User: Which surface does this nanobody cover on CusR, a bacterial DNA-binding transcriptional activator?

Target: MTRGATRITLTSKEFTLLEFFLRHQGEVLPRSLIASQVWDMNFDSDTNAIDVAVKRLRAKIDNDFEPKLIQTVRGVGYMLEVPDGR

Starting nanobody: QVQLVESGGGSVQAGGSLRLSCAASGKTSSIKRVGWFRQAPGKEREGVAALLPRFGFVYYADSVKGRFTVSLDNAKNTVYLQMNSLKPEDTALYYCAAVDGYPPGFMEPAAYDYWGQGTQVTVSA

Backbone model:
């Protein structure tokens, strides 16, 4: 896959995470929801794996690009959105 | 209502290049994802590439990665598929498709609502 002219290689899990974010673009997704839908976890008392996966996805599609697409909502979770300068 | 019209197909020898165009008309501002598909005789329609213009993402099938490039001309509402280093295996009827959202399945024909008529690409050995 690419972002702009840059080639990006995602793992299957990273792609599944991105696809879930895209399906819910503009929505704040709690860590527990991401865990249940992407990792098929029935109970989520440990969201550290989610934060690690988001960090890895950011390193590939976000850190070296503008605008940043993956937003952190402190105390809640994450959102994929193009920041609207308007 | 979105209408899609492909063009730019033709015959080339292996190693050659072609650029396909997908011109969109109608409510084009609603389009969230554009896909390129192809169907060889006796085979199922398969995904080639998917463009998500809002995010600047393009996803490519492994079989075309590094050889094909998708681009967009917003002023003309036209998506291009630049096909380089063509192989006989690339011979197919090529379609563009569009959808107004982000359903899963970038490469799944069922995930797309609007389709063009197709343009033939033939690559000789």
């Amino acid at each position: 896959m690419t972002r702009g002219a840059t080639r990006i290689t995602l793992t299957s899990k990273e792609f599944t995470l991105l696809e879930f974010f895209l399906r819910h673009q503009g929505e704040v997704l709690p860590r527990s929801l991401i865990a249940s839908q992407v990792w098929d976890m029935n109970f989520d008392s440990d969201t550290n794996a989610i934060d690690v996966a988001v960090k890895r996805l950011r390193a590939k599609i976000d850190n070296d690009f503008e605008p940043k697409l993956i937003q952190t909502v402190r105390g809640v979770g994450y959102m994929l959105e193009v920041p609207d300068g308007r | 209502q979105v209408q899609l019209v492909e063009s730019g197909g033709g015959s080339v020898q292996a190693g050659g290049s072609l650029r396909l165009s997908c011109a969109a008309s109608g409510k084009t501002s609603s389009i969230k994802r554009v896909g390129w598909f192809r169907q060889a005789p006796g085979k199922e329609r398969e995904g080639v590439a998917a463009l998500l213009p809002r995010f600047g993402f393009v996803y490519y099938a492994d079989s075309v990665k590094g050889r094909f490039t998708v681009s967009l001309d917003n002023a003309k509402n036209t998506v291009y598929l630049q096909m380089n280093s063509l192989k006989p295996e690339d011979t197919a009827l090529y379609y563009c498709a569009a959808v107004d959202g982000y359903p899963p399945g970038f490469m799944e024909p069922a995930a797309y609502d609007y389709w063009g008529q197709g343009t033939q690409v033939t690559v000789s050995a």

Advisor: It covers a helix face carrying the target's Phe15, Leu18, Glu19 and Leu22, hydrophobic neighbors including Leu69 and Val82, and the N-terminal residues, mainly using CDR2 and CDR3. All structures and binding effects here are predictions from modelled interfaces, not measurements. Numbering is sequential along each chain, not by an antibody scheme. Substitutions are in the binder, and the residues they contact are the target's. The parent is the best design so far.

User: What does p.Tyr102Trp + p.Gly105Tyr do?

Advisor: In CDR3, Tyr102 rests against Leu22 and Gln25, and Gly105's backbone hydrogen-bonds to Glu19. The variant is predicted to diminish binding sharply, with no reliable pose. Two larger side chains may crowd the helix.

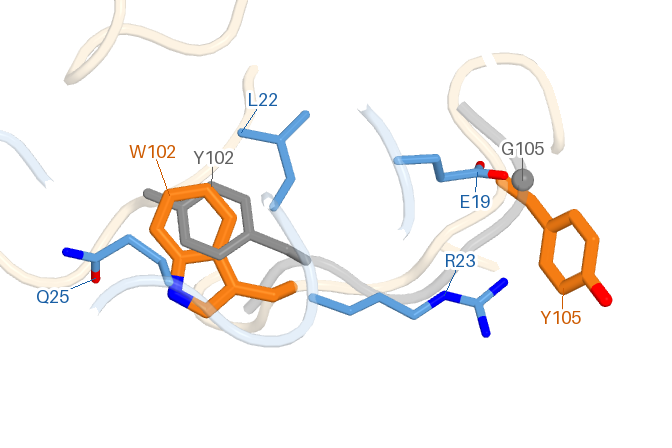
Binder p.Tyr102Trp + p.Gly105Tyr near target Glu19, Leu22 and Gln25, with old side chains gray, new ones orange and target residues blue. Only one of the repeated predictions is pictured each time, with dashes for its possible hydrogen bonds; the description keeps to bonds found in a majority of the models.

User: And p.Phe55Arg + p.Gly56Leu + p.Phe57Val?

Advisor: In CDR2, Phe55 touches Leu22, Gln25, Leu69, Leu80 and Val82; Gly56 pairs backbones with Gly4; Phe57 meets Met1, Arg3, Leu18 and Leu69. Computed binding goes far down, and placement becomes uncertain. Losing both rings probably strips the hydrophobic patch of its cover.

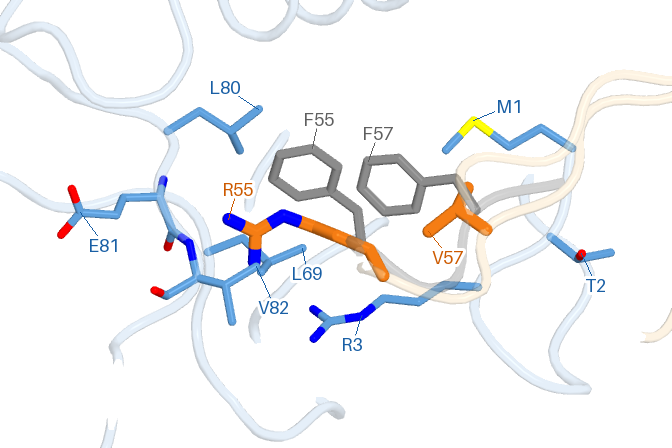
Binder p.Phe55Arg + p.Phe57Val near target Arg3, Leu69 and Val82.

User: How about p.Tyr59Met + p.Tyr102Val?

Advisor: Tyr59 lies against Phe15, and Tyr102 against Leu22 and Gln25. This is computed to be unfavorable. Met59 keeps Phe15 and adds Met1, but Val102, perhaps too short, misses Leu22, and Gly105's bond to Glu19 disappears.

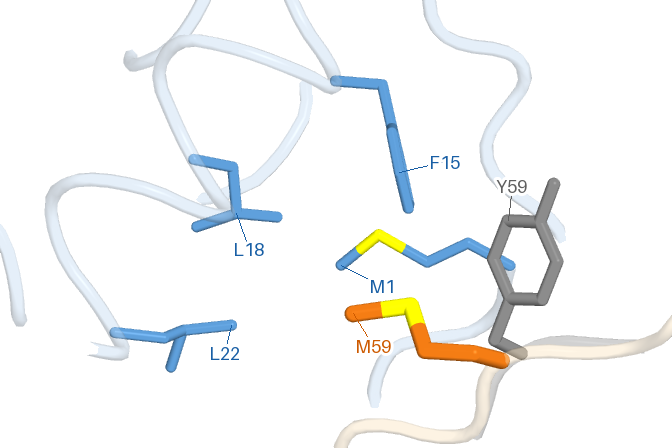
Binder p.Tyr59Met near target Met1 and Phe15.

User: What about p.Pro104Lys + p.Gly105Val?

Advisor: Pro104 grazes Glu19 and Arg23, while Gly105 bonds to Glu19. Computed binding goes down steeply, leaving no dependable pose. Lysine may repel Arg23, or valine may strain the loop.

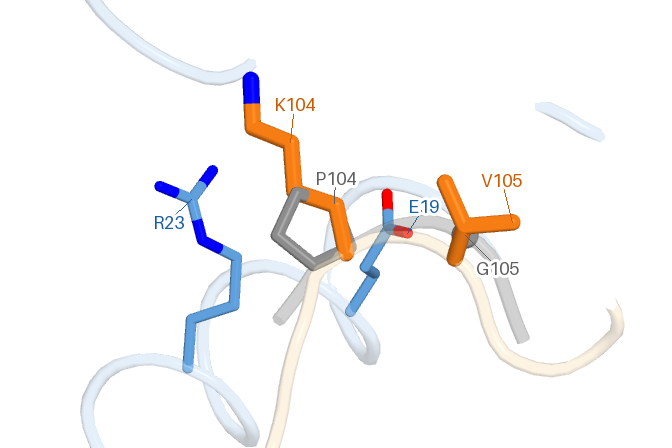
Binder p.Pro104Lys + p.Gly105Val near target Glu19 and Arg23.

User: And p.Arg33Tyr + p.Phe55Tyr?

Advisor: Arg33, in CDR1, has no consistent contact; Phe55 sits among Leu22, Leu69 and Val82. The pair is computed to be highly unfavorable. No trustworthy pose emerges, and the contacts cannot assign the cause.

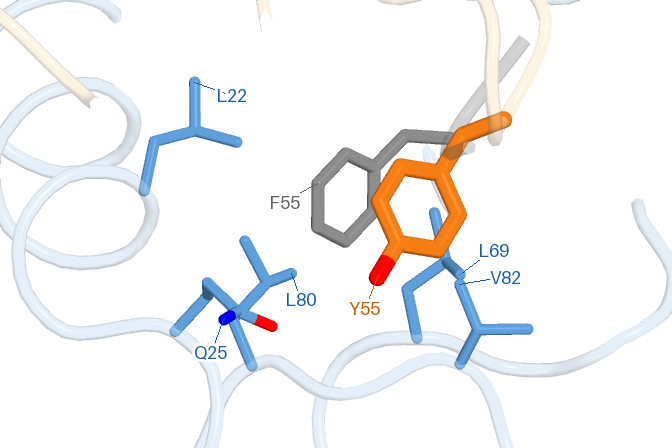
Binder p.Phe55Tyr near target Leu22, Leu69 and Val82.

User: What happens with p.Leu52Ala + p.Phe55Trp?

Advisor: Both original CDR2 residues touch Leu22. The variant is predicted to diminish binding greatly and has no settled position. Alanine may leave a gap, or tryptophan may fit poorly.

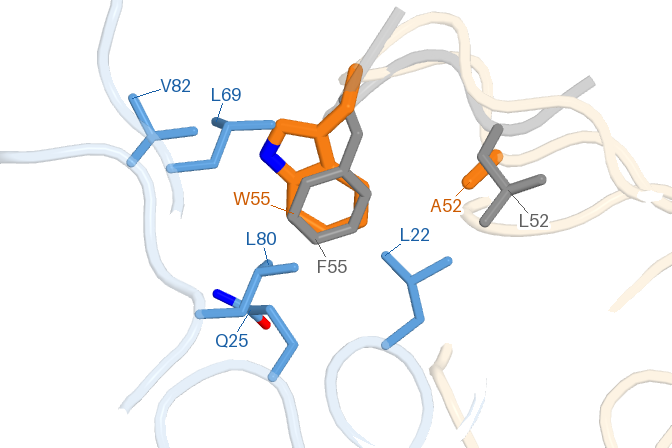
Binder p.Leu52Ala + p.Phe55Trp near target Leu22, Leu69 and Val82.

User: And p.Gly56Pro + p.Phe106Met?

Advisor: Gly56 bonds to Gly4, and CDR3's Phe106 covers Phe15, Glu19 and Leu22. Computed binding goes far down, without a credible pose. Proline lacks a backbone NH and restricts the loop, though losing the ring could also matter.

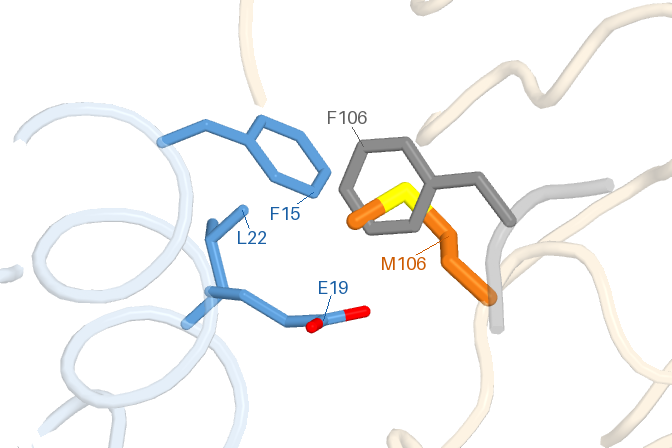
Binder p.Phe106Met near target Phe15, Glu19 and Leu22.

User: What of p.Tyr59Lys + p.Tyr102Thr + p.Pro104Arg?

Advisor: The tyrosines contact Phe15, Leu22 and Gln25; Pro104 brushes Glu19 and Arg23. Together these are computed to be strongly unfavorable, and docking is unresolved. Lost aromatic packing and positive charge near Arg23 are plausible causes.

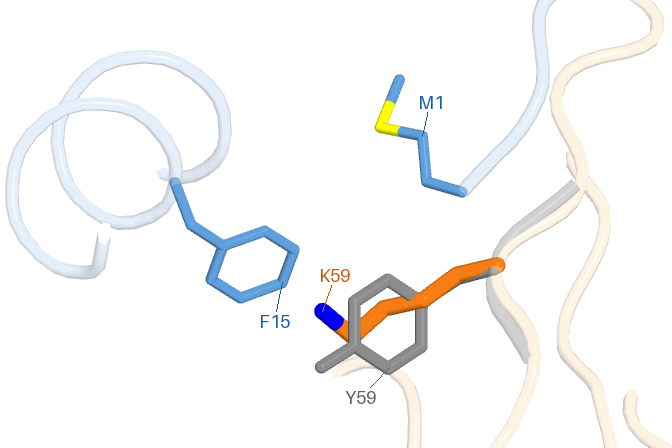
Binder p.Tyr59Lys near target Met1 and Phe15.

User: And p.Gly56Ser + p.Val58Met?

Advisor: These CDR2 residues pair backbones with Gly4 and Thr2, respectively. Computed binding is essentially unchanged, so the parent stays. Both bonds persist, probably because they need no particular side chain, although the binder's Phe106 loses Glu19.

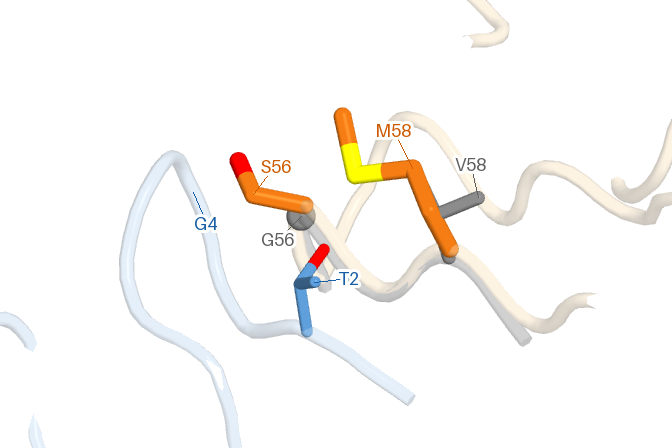
Binder p.Gly56Ser + p.Val58Met near target Thr2 and Gly4.

User: How does p.Phe57Trp + p.Pro104Glu fare?

Advisor: Phe57 touches Met1, Arg3, Leu18 and Leu69; Pro104 skims Glu19 and Arg23. The pair is predicted to boost binding and becomes the parent. The pose shifts: Trp57 nestles among Ile8, Leu10, Leu18, Ile61 and Leu69, and Glu104 forms a salt bridge with Arg23. The binder's Arg33 now bridges to Glu19 and its Ala50 meets Phe15, while Leu52 loses Leu22 and Phe55 loses Gln25 and Leu69. Fuller hydrophobic burial and complementary charges may both contribute.

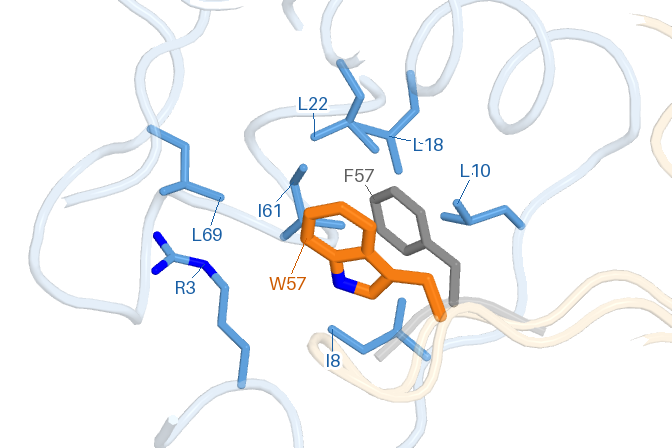
Binder p.Phe57Trp near target Ile8, Leu10, Leu18, Ile61 and Leu69.

User: What about p.Arg33Val + p.Tyr102Phe + p.Glu104Asp?

Advisor: Arg33 touches Phe15 and bridges to Glu19, and Glu104 bridges to Arg23. Tyr102 contacts Glu19 and Leu22, with a backbone hydrogen bond to Arg23. Computed binding goes down heavily, and no firm pose remains. Valine cannot form a salt bridge, and aspartate may fall short.

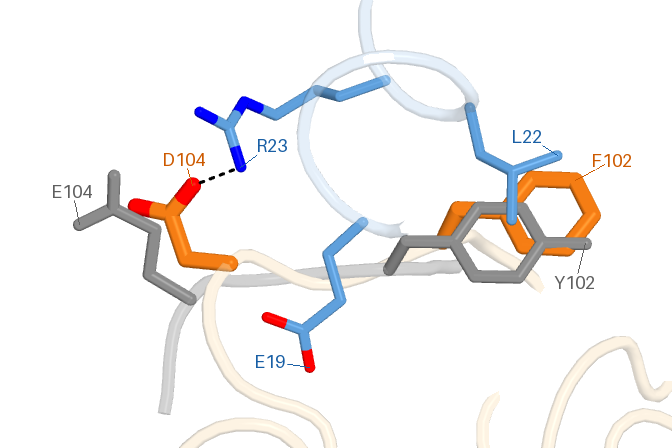
Binder p.Tyr102Phe + p.Glu104Asp near target Glu19, Leu22 and Arg23.

User: And p.Phe55Tyr + p.Tyr59Val?

Advisor: Phe55 now touches Leu22 and Val82; Tyr59 meets Thr11, Ser12 and Phe15. Computed binding goes up, and both carry forward. Tyr55 keeps Leu22, Val59 keeps Phe15, and the binder's Phe106 gains Thr16. These contacts do not clearly explain the gain. Tyr55's earlier loss came with a different accompanying substitution and parent, so context likely matters.

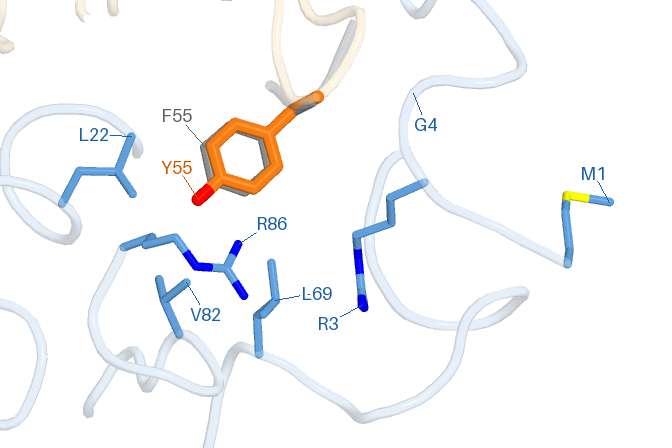
Binder p.Phe55Tyr near target Arg3, Leu22 and Val82.

User: What does p.Gly56His + p.Gly101Arg do?

Advisor: Gly56 now pairs backbones with Ile8; Gly101, in CDR3, has no lasting contact. The variant is computed to be very unfavorable, with no convincing placement. Either glycine might supply useful flexibility, but the contacts cannot say.

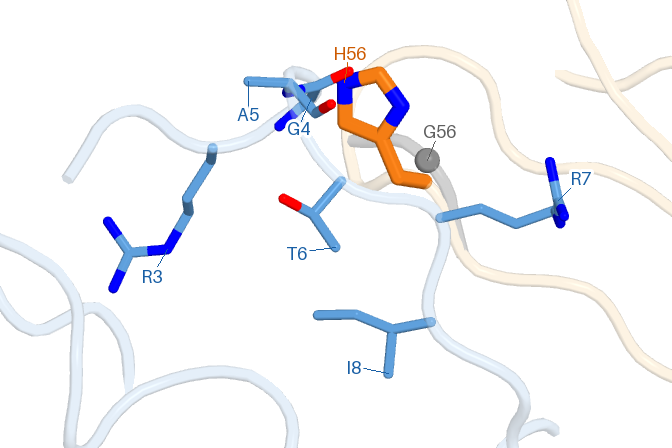
Binder p.Gly56His near target Gly4, Arg7 and Ile8.

User: And p.Tyr55Leu + p.Tyr102Gln?

Advisor: Both tyrosines lean on Leu22, and Tyr102 also engages Glu19 and Arg23. Replacing them is predicted to diminish binding severely, leaving the pose undefined. Flat rings may cover this surface better.

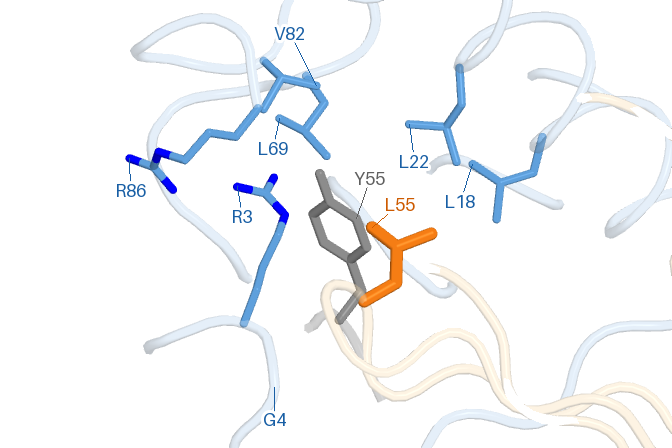
Binder p.Tyr55Leu near target Leu18, Leu22 and Val82.

User: How about p.Gly56His + p.Asp100Pro + p.Phe106His?

Advisor: Gly56 bonds to Ile8, CDR3's Asp100 has no stable contact, and Phe106 covers Ser12, Phe15 and Thr16. The trio is computed to be favorable and becomes the parent. His56 keeps the bond and adds Gly4 and Arg7; His106 retains only Phe15. Elsewhere, the binder's Arg33 touches Phe15, Leu52 meets Leu18, and Arg54 hydrogen-bonds to Pro83's backbone. Pro100 stays out of contact but may stiffen the loop. Since His56 is tolerated here, Arg101 looks the likelier cause of the earlier loss.

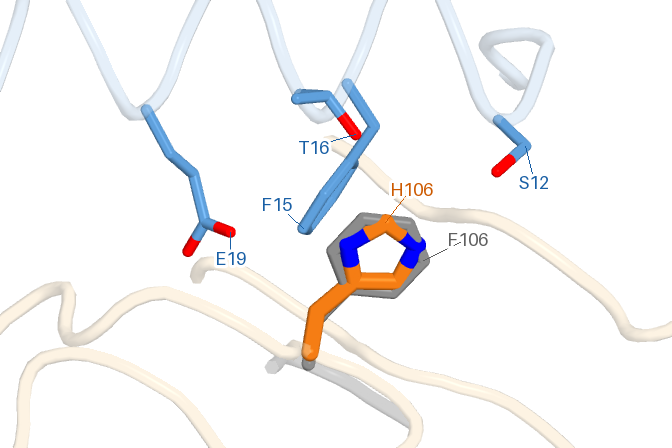
Binder p.Phe106His near target Ser12, Phe15 and Thr16.

User: And p.Lys32Arg + p.Tyr102Gly?

Advisor: Lys32, in CDR1, just reaches Arg86; Tyr102 engages Glu19, Leu22 and Arg23. Computed binding goes far down, with no reliable arrangement. Removing the ring probably costs packing and loosens CDR3.

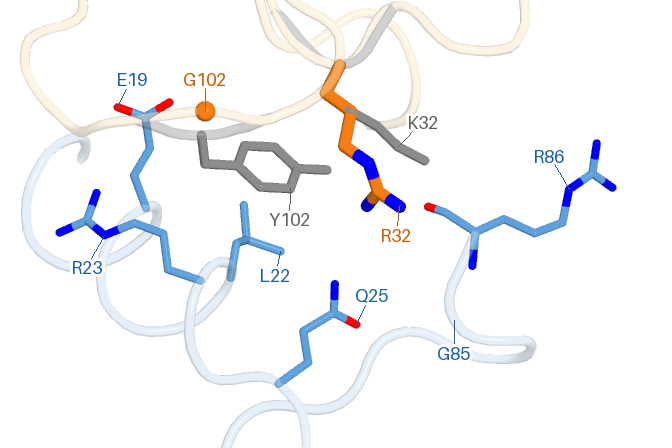
Binder p.Lys32Arg + p.Tyr102Gly near target Glu19, Leu22, Arg23 and Arg86.

User: What about p.Arg33Lys + p.Pro103Thr?

Advisor: Arg33 lies on Phe15 and bridges to Glu19; CDR3's Pro103 lightly contacts Glu19 and Arg23. This is predicted to diminish binding drastically, and no clear pose survives. Lysine keeps the charge but lacks arginine's flat guanidinium group, and threonine may relax the loop.

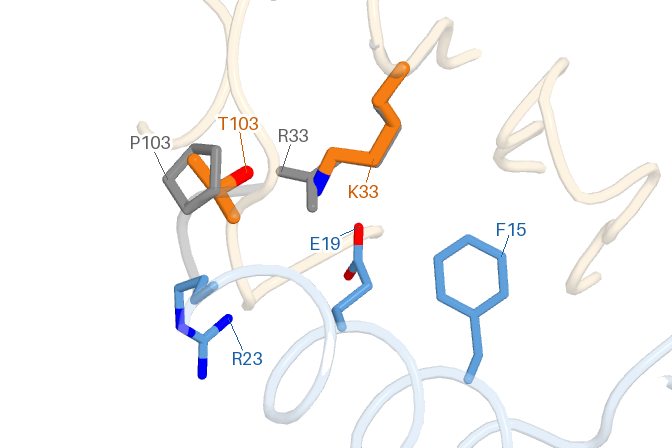
Binder p.Arg33Lys + p.Pro103Thr near target Phe15, Glu19 and Arg23.

User: Which design is best overall?

Advisor: The one carrying p.Phe55Tyr + p.Gly56His + p.Phe57Trp + p.Tyr59Val + p.Asp100Pro + p.Pro104Glu + p.Phe106His. Its predicted binding is far better than the starting nanobody's, and its interface is confidently modelled.

Sequence: QVQLVESGGGSVQAGGSLRLSCAASGKTSSIKRVGWFRQAPGKEREGVAALLPRYHWVVYADSVKGRFTVSLDNAKNTVYLQMNSLKPEDTALYYCAAVPGYPEGHMEPAAYDYWGQGTQVTVSA

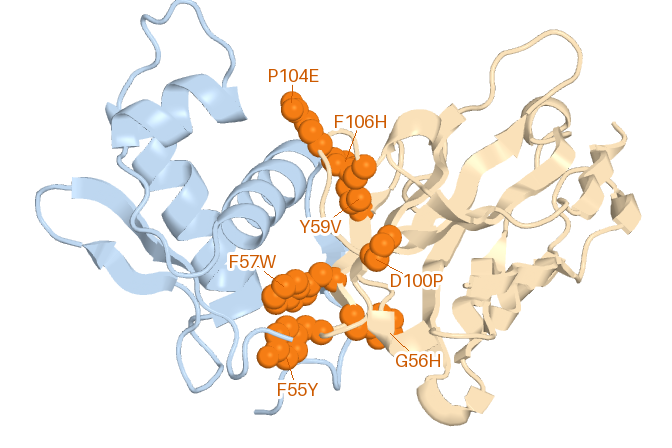
The whole final complex, target pale blue and binder pale orange, with side chains that differ from the start as orange spheres.

User: What does this target want from a binder?

Advisor: The predictions favor a large aromatic at binder position 57, against the target's Ile8, Leu18, Ile61 and Leu69, and tyrosine at 55, which ends up beside Arg3 and Val82. Binder positions 56 and 58 need backbones able to pair with the target's strand at Ile8 and Leu10. The target's Phe15 is surrounded by the binder's Ala50, Leu52, Val59, His106 and Arg33.

They also favor keeping binder Arg33, salt-bridged to Glu19, and Tyr102, against Glu19 and Leu22; every variant replacing either loses ground. Glutamate at 104 complements the target's Arg23, although that bridge is not a steady contact in the final model.

They disfavor positive charge at binder position 104, bulk at 105 and nonaromatic residues at 55. Because substitutions always come in groups, each preference remains an inference.